Reading a minibinder interface, change by change

The target is a cytosolic protein, or possibly one domain of it: MDLEALPREDLISLVRIYSRNWLAHDGCWFLAAEERHGLKEAMELDRAAWARFAPAEARRIMEAFRIPHGGGLWSLGRALEYRLYATINRQECQAVDDHLMRFRMLECRVQATRQQKGLPAFPCRGVGLVEYSEFARAVDPRIETRCLHAPPDPVSTSYCEWEFALPQ

The starting design is a 70-residue minibinder: MTPEELDRFVEAVAAGISAFNRAIDASSDEEEKARLMRARDRFAGKALVVFSSNGGTFSELRRRRRRAMQ

Predicted starting complex, target first:
Amino acid sequence: MDLEALPREDLISLVRIYSRNWLAHDGCWFLAAEERHGLKEAMELDRAAWARFAPAEARRIMEAFRIPHGGGLWSLGRALEYRLYATINRQECQAVDDHLMRFRMLECRVQATRQQKGLPAFPCRGVGLVEYSEFARAVDPRIETRCLHAPPDPVSTSYCEWEFALPQ
Amino acid sequence: MTPEELDRFVEAVAAGISAFNRAIDASSDEEEKARLMRARDRFAGKALVVFSSNGGTFSELRRRRRRAMQ
Repeated sequence: MDLEALPREDLISLVRIYSRNWLAHDGCWFLAAEERHGLKEAMELDRAAWARFAPAEARRIMEAFRIPHGGGLWSLGRALEYRLYATINRQECQAVDDHLMRFRMLECRVQATRQQKGLPAFPCRGVGLVEYSEFARAVDPRIETRCLHAPPDPVSTSYCEWEFALPQ
Repeated sequence: MTPEELDRFVEAVAAGISAFNRAIDASSDEEEKARLMRARDRFAGKALVVFSSNGGTFSELRRRRRRAMQ
């Protein structure tokens, strides 16, 4: 397939399909692990996978979009915008000050799909801490990550919320 | 800020980012490029603090900056 020959509309459709298929395949892997080994082991595998994947994902994005290593919270915000989740979910990011940025998931396909199917909420805090902290440190090793809330915590105006801090 | 003041602020930020990008593109020194990219992103980060204090979001500032740079 010659990507350069495809119309812009077709390239956008491919990106959306690839993003959705990757997310679905990731979910199928998790479900298979959970069925065979139980939730606790599936969560440990998921954390281990994210520990490897998150820094690789960040480095690929940074190379592709000329995001500097050590560029701080703006660089992280740029990198987060190029993740496949940005094409699927509704996310929002705001600076609190020069040293603190908050990142919220206002709509989350994974959680919405599980709710629609009558499944329990996916417990995002532990896996998400690995995912976001490893991603953020690959962008700038000074960045520290906190989870403000995540499913199944009581729902507020967002599915999950993360805080990225650049030490003073 | 008023909406008009915020528009002028975004235009100034876009102009600043463009100037950084021109300097980066003109450089043949990889260390200089990296320093300029970090300075650009620090400048952009300070702009985001101002924009966020006026209720704006990261994605909104990026969209408006790209529009202003065209």

The site on the target includes a helix bearing Trp74, Ser75, Gly77, Arg78, Glu81 and Tyr82. Beside it lie a loop, Arg66 to Gly71, and a strand, Glu92 to Asp97, followed by Asp98. The binder meets them mainly through its second and third helices. All structures and outcomes here are computed predictions, not measurements. Each trial alters the best design so far, called the reference, and is compared with it.

1. Would you expect S59H to help the binder engage the target, given that Ser59 in its third helix hydrogen-bonds to target Glu81? No, it is predicted to hinder engagement. Histidine keeps that hydrogen bond, so the contacts do not explain the decline.

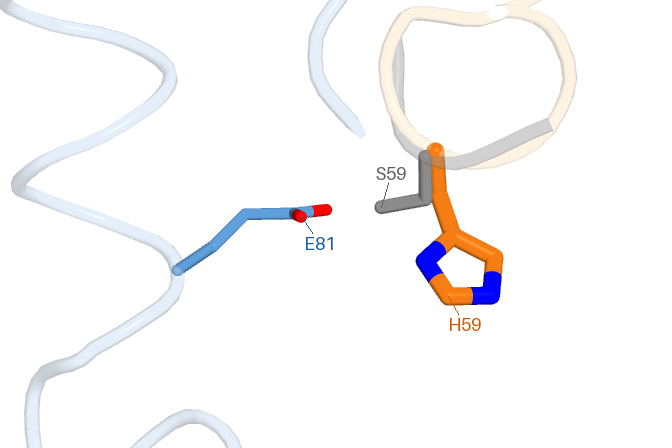
S59H is shown beside target Glu81, with the old side chain gray, the new one orange and the target blue. In every panel, a dashed line is a polar contact in that particular model; some don't hold up in repeat predictions, and the text doesn't count them.

2. Binder Ile24, in the first helix, grazes target Arg66, while Arg38, in the second, rests against target Pro68 and Gly70. Is I24T/R38P predicted to strengthen or weaken binding? To weaken it greatly. No reliable bound arrangement emerges. Proline probably disrupts the second helix, though the two changes are not tested separately.

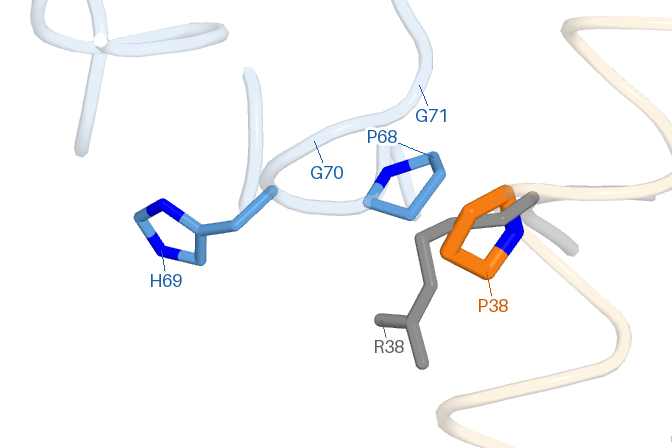
R38P is shown with target Pro68, His69, Gly70 and Gly71.

3. Would D25S tighten or loosen the grip, given that Asp25 in the binder's first helix forms a salt bridge with target Arg66? Neither, by prediction, and the reference stays. Serine makes no lasting target contact, suggesting that the bridge contributes little.

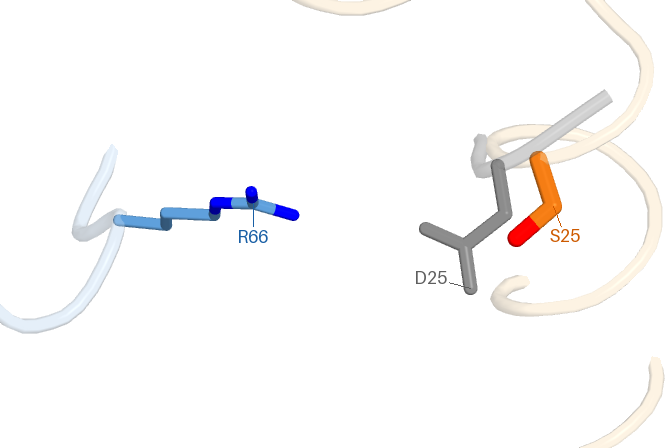
D25S is shown with target Arg66.

4. Phe58, in the binder's third helix, touches target Trp74, Gly77, Arg78, Glu81 and Cys93, and their backbones link it to Cys93 through a hydrogen bond. Does F58L reduce the binder's hold? No, the predicted hold becomes much firmer, and this variant becomes the reference. Leucine keeps all those contacts except Arg78. Elsewhere, binder Met37 and Arg40 gain contacts with target Arg66, and binder Ser52 with target Gln94. The smaller side chain may let the whole binder settle better.

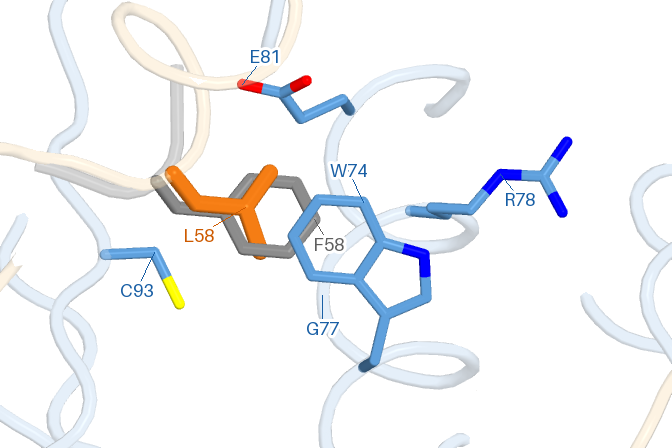
F58L is shown among target Trp74, Gly77, Arg78, Glu81 and Cys93.

5. Arg40, in the binder's second helix, hydrogen-bonds to the backbone of target Arg66 but lies near the similarly charged target Arg78. Does R40Y undermine what the reference does well? Yes, predicted binding suffers. Tyrosine hydrogen-bonds to target Trp74, but binder Met37 and Arg38 lose contacts with the target loop, which may outweigh any relief from repulsion.

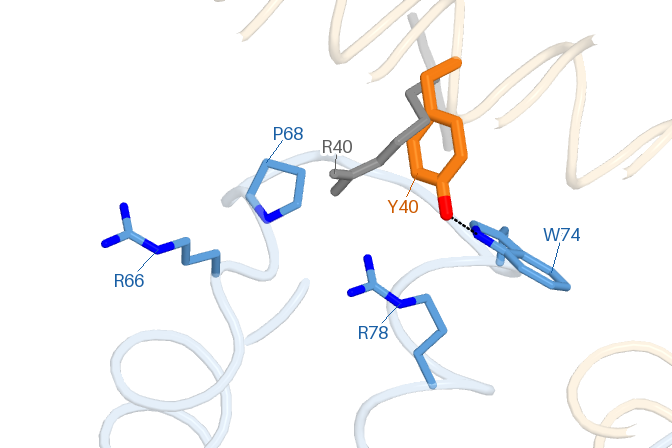
R40Y is shown with target Arg66, Pro68, Trp74 and Arg78.

6. Binder Ile17, in the first helix, has no stable target contact. Asp41, in the second, touches target Pro68 and Trp74, hydrogen-bonds to Ser75 and pairs with the charge of Arg78. Does I17V/D41E make the binder stickier? Yes, it is predicted to be stickier, and both changes carry forward. Glu41 keeps those partners and adds target Gly71, although binder Arg40 loses its bond to target Arg66. Val17 stays off the interface, so glutamate's longer reach is the likelier, but unproven, cause.

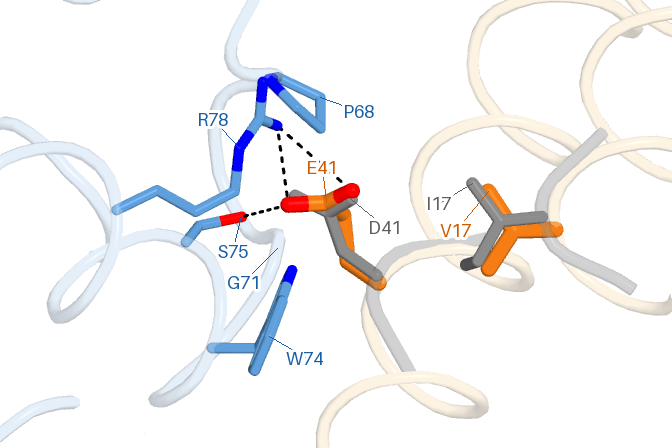
I17V/D41E is shown with target Pro68, Gly71, Trp74, Ser75 and Arg78.

7. Binder Thr57, in a loop, lies against target Glu92 and Gln94, while Leu58 nestles between the target's helix and strand. Would you expect T57S/L58F to help engagement? No, it is predicted to hinder it severely. Ser57 only brushes the strand, Phe58 regains target Arg78, and binder Ser52 loses its packing against the strand. This fits the earlier preference for leucine, though losing threonine's methyl group may also matter.

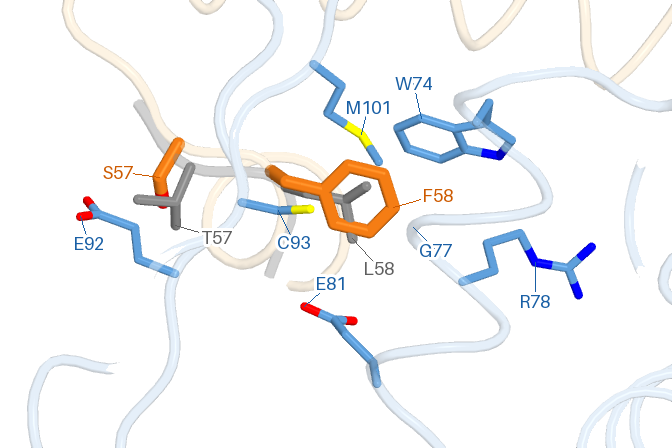
T57S/L58F is shown with target residues including Trp74, Arg78, Glu92 and Cys93.

8. In the binder's second helix, Glu41 bonds to target Ser75 and Arg78, and Gly45 just reaches target Trp74. Is E41V/G45D predicted to strengthen or weaken binding? To weaken it sharply. The binder finds no convincing placement. Valine cannot replace glutamate's polar bonds, and aspartate may crowd the tryptophan; either could be responsible.

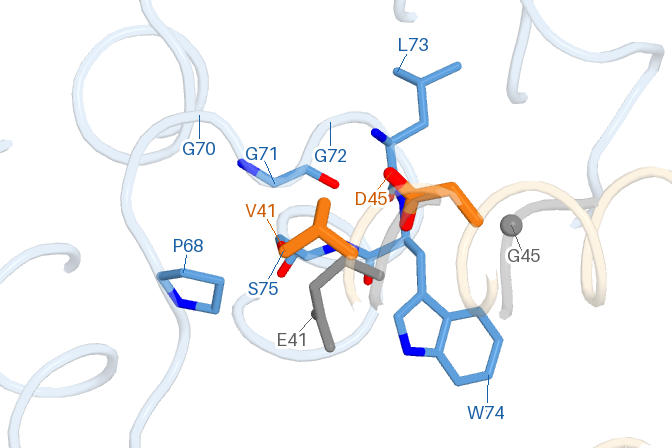
E41V/G45D is laid onto the earlier design's pose, near target Pro68, Gly71, Trp74 and Ser75.

9. Also in the second helix, binder Ala44 touches target Trp74, while Ser52 fits against target Gln94 and Ala95, hydrogen-bonding to the latter's backbone. Would A44V/S52T tighten or loosen the grip? The modelled grip loosens greatly. No dependable complex is predicted. Both new side chains branch close to the backbone, which may strain the helix or its fit.

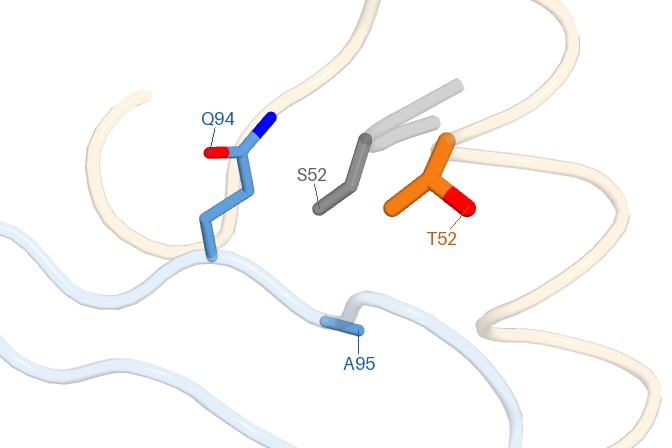
S52T is shown with target Gln94 and Ala95.

10. Binder Ser52 bonds to the target strand. Arg62, in the third helix, lies against target Trp74, Arg78 and Tyr82, with a hydrogen bond to Tyr82 and a salt bridge to Glu81. Does S52I/R62A reduce the hold? Yes, the predicted hold is much reduced. The binder sits differently, with Ile52 touching only target Ala95 and Ala62 only target Glu81. Losing polar anchors at both positions plausibly lets it shift.

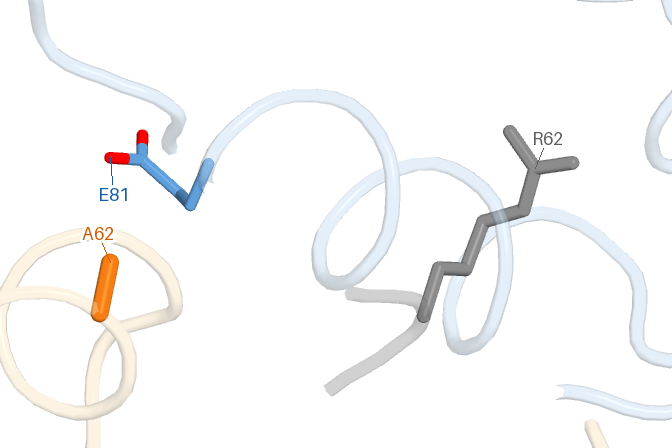
R62A is shown near target Glu81, with the old binder laid onto the new pose.

11. Does R65L undermine the reference, where Arg65 in the binder's third helix only skims target Trp74? No, it builds on it, improving predicted binding and becoming the new reference. Leucine packs against the tryptophan, and this nonpolar contact probably outweighs a hydrogen bond lost between the backbone of binder Gly55 and target Gln94.

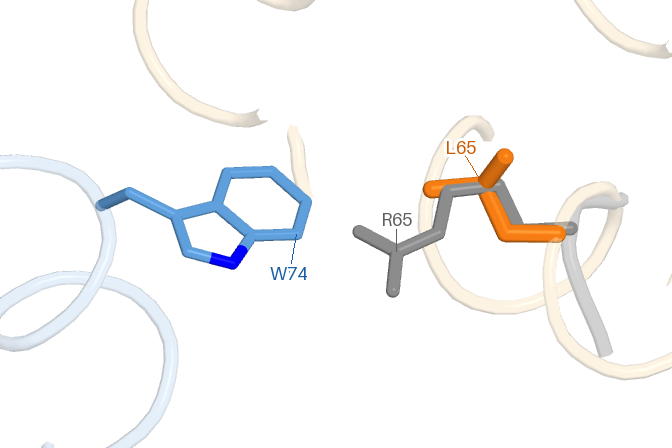
R65L is shown with target Trp74.

12. Does S52N make the binder stickier at the spot where Ser52 meets target Gln94 and Ala95? No, it is predicted to be less sticky. Asparagine still bonds to the Ala95 backbone, but binder Gly56 and Thr57 lose their contacts with Gln94. The larger side chain may nudge that binder loop away.

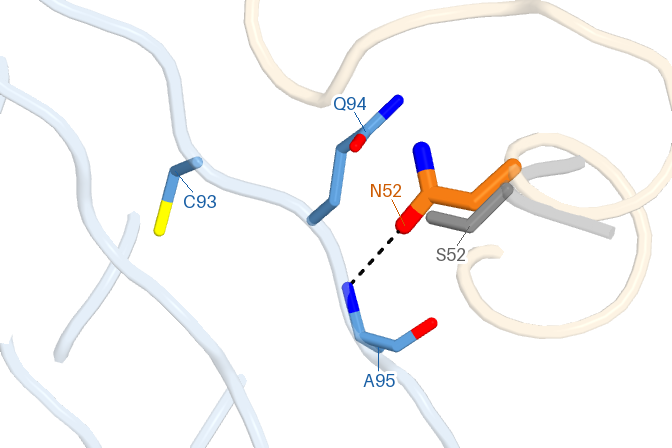
S52N is shown with target Cys93, Gln94 and Ala95.

13. Binder Glu41 pairs with target Arg78, and Leu58 sits against target Trp74, Gly77, Glu81 and Cys93. Would you expect E41N/L58W to help engagement? No, predicted engagement falls steeply. The binder's placement becomes uncertain. Asparagine lacks the charge for a salt bridge and tryptophan is probably too bulky, but their effects cannot be separated.

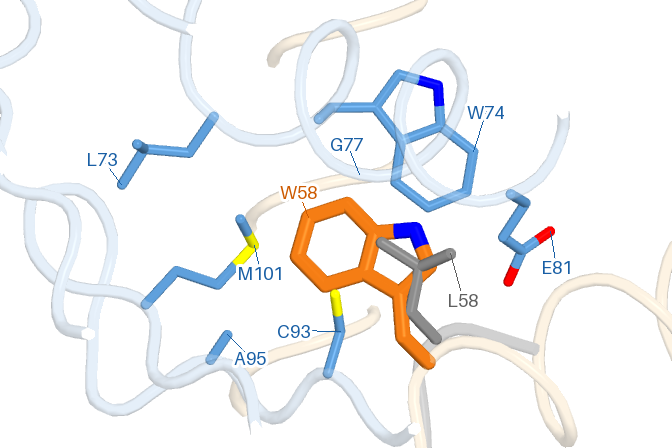
L58W is shown with target residues including Trp74, Gly77, Cys93 and Met101.

14. Binder Arg40 now lies near target Arg78 without its former bond to Arg66. Is R40Y predicted to strengthen or weaken binding in this setting? To weaken it, this time greatly. Tyrosine touches and hydrogen-bonds to target Trp74, but binder Glu41 loses that ring, and Met37 and Arg38 again lose contacts with the target loop. Tyrosine seems to gain its place at its neighbours' expense.

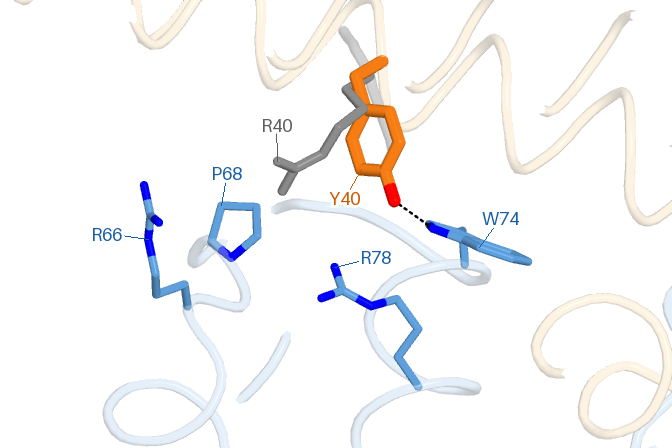
R40Y is shown beside target Arg66, Pro68, Trp74 and Arg78.

15. Would A44L tighten or loosen the grip where binder Ala44 meets target Trp74? Neither, by prediction, so alanine stays. Leu44 touches the ring while binder Leu65 loses it, suggesting an even trade.

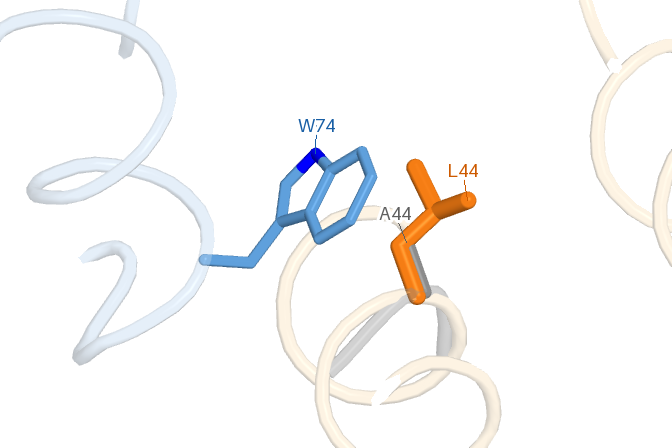
A44L is shown with target Trp74.

16. Met37, in the binder's second helix, rests on target Arg66 and Pro68. Does M37E reduce the hold? No, the predicted hold is about the same, and the reference stands. Glutamate keeps only Pro68 and forms no salt bridge with Arg66, so contact with that arginine appears dispensable here.

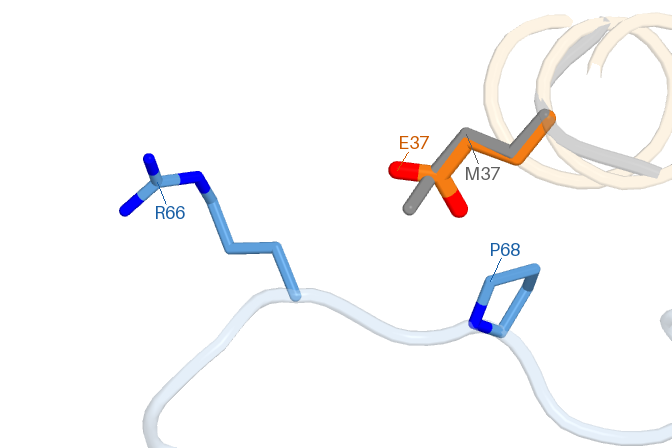
M37E is shown with target Arg66 and Pro68.

17. Binder Leu58 shares a backbone hydrogen bond with target Cys93, and Arg62 bonds to target Glu81 and Tyr82. Does L58P/R62V undermine the reference? Yes, predicted binding drops heavily. Pro58 lies against target Cys93, Gln94, Ala95 and Met101, and Val62 against Trp74, Arg78 and Glu81, but all those bonds vanish. Binder Lys46 and Ser52 also lose bonds to target Asp98 and Ala95, respectively. Proline's missing amide hydrogen and valine's lack of charge may both contribute.

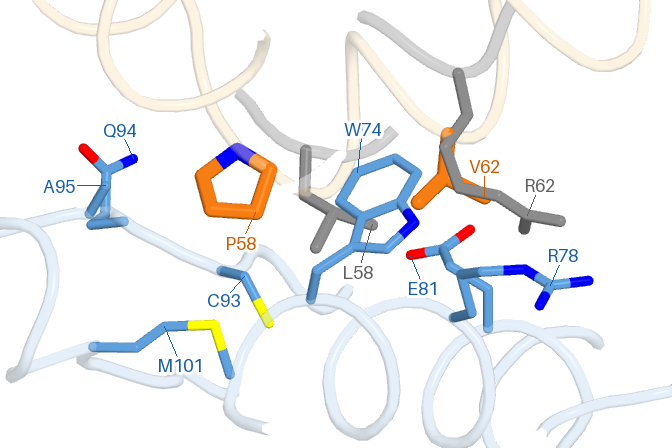
L58P/R62V is shown with target residues including Trp74, Glu81, Cys93 and Ala95.

18. Does L58R make the binder stickier, given that Leu58 touches target Glu81 as well as Trp74, Gly77 and Cys93? No, it is predicted to be far less sticky. Arginine keeps those contacts, reaches target Arg78 and forms a salt bridge with Glu81. However, binder Ser59 loses its bond to Glu81, and binder Arg62 its packing against Trp74 and Arg78. The long, charged newcomer probably displaces useful neighbours.

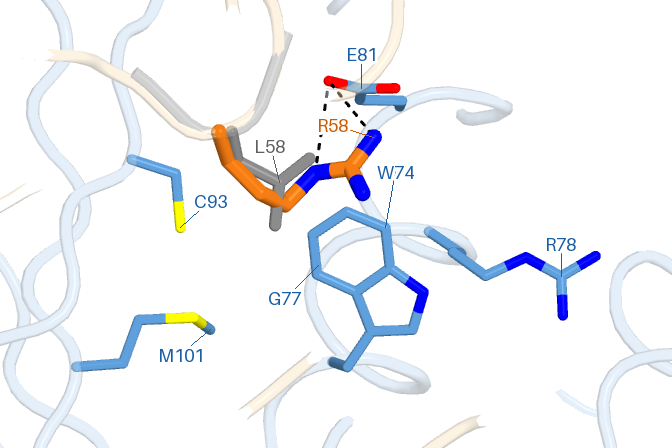
L58R is shown with target Trp74, Gly77, Arg78, Glu81, Cys93 and Met101.

The best design in the series carries I17V/D41E/F58L/R65L, has a confidently modelled interface and is predicted to bind far better than the start: MTPEELDRFVEAVAAGVSAFNRAIDASSDEEEKARLMRARERFAGKALVVFSSNGGTLSELRRRLRRAMQ

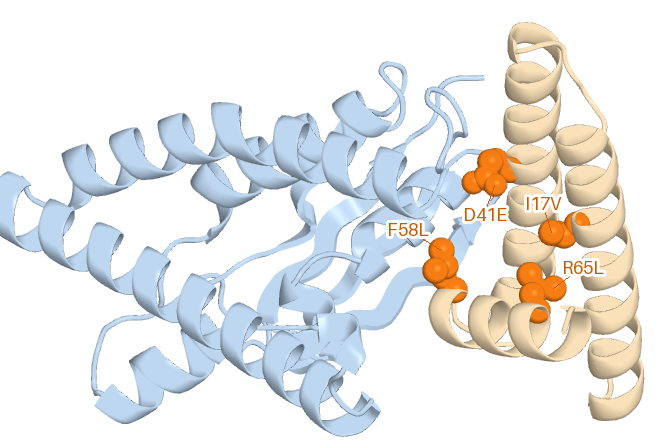
The whole final complex is shown with the target pale blue, the binder pale orange and the side chains that differ from the start as orange spheres.

The predictions favor a binder that covers target Trp74 with nonpolar side chains, here Ala44, Leu48, Leu58, Leu61 and Leu65. Leucine beats arginine at position 65, and beats both phenylalanine and arginine at position 58, where moderate size and a backbone able to bond to target Cys93 appear to suit the site.

Around this core, they favor well-fitted polar residues on the binder: glutamate at 41 for target Ser75 and Arg78, a small serine at 52 for the Ala95 backbone, and arginine at 62 for Glu81 and Tyr82. The evidence for positions 41 and 62 comes only from paired changes. Binder positions 25 and 37 seem more forgiving, and 44 accepts leucine without benefit.

The predictions disfavor tyrosine at 40, histidine at 59, larger side chains at 52 or 58 and, judging from paired changes, proline in the contacting helices. A new hydrogen bond or salt bridge appears to be a poor bargain when it costs neighbouring residues their contacts.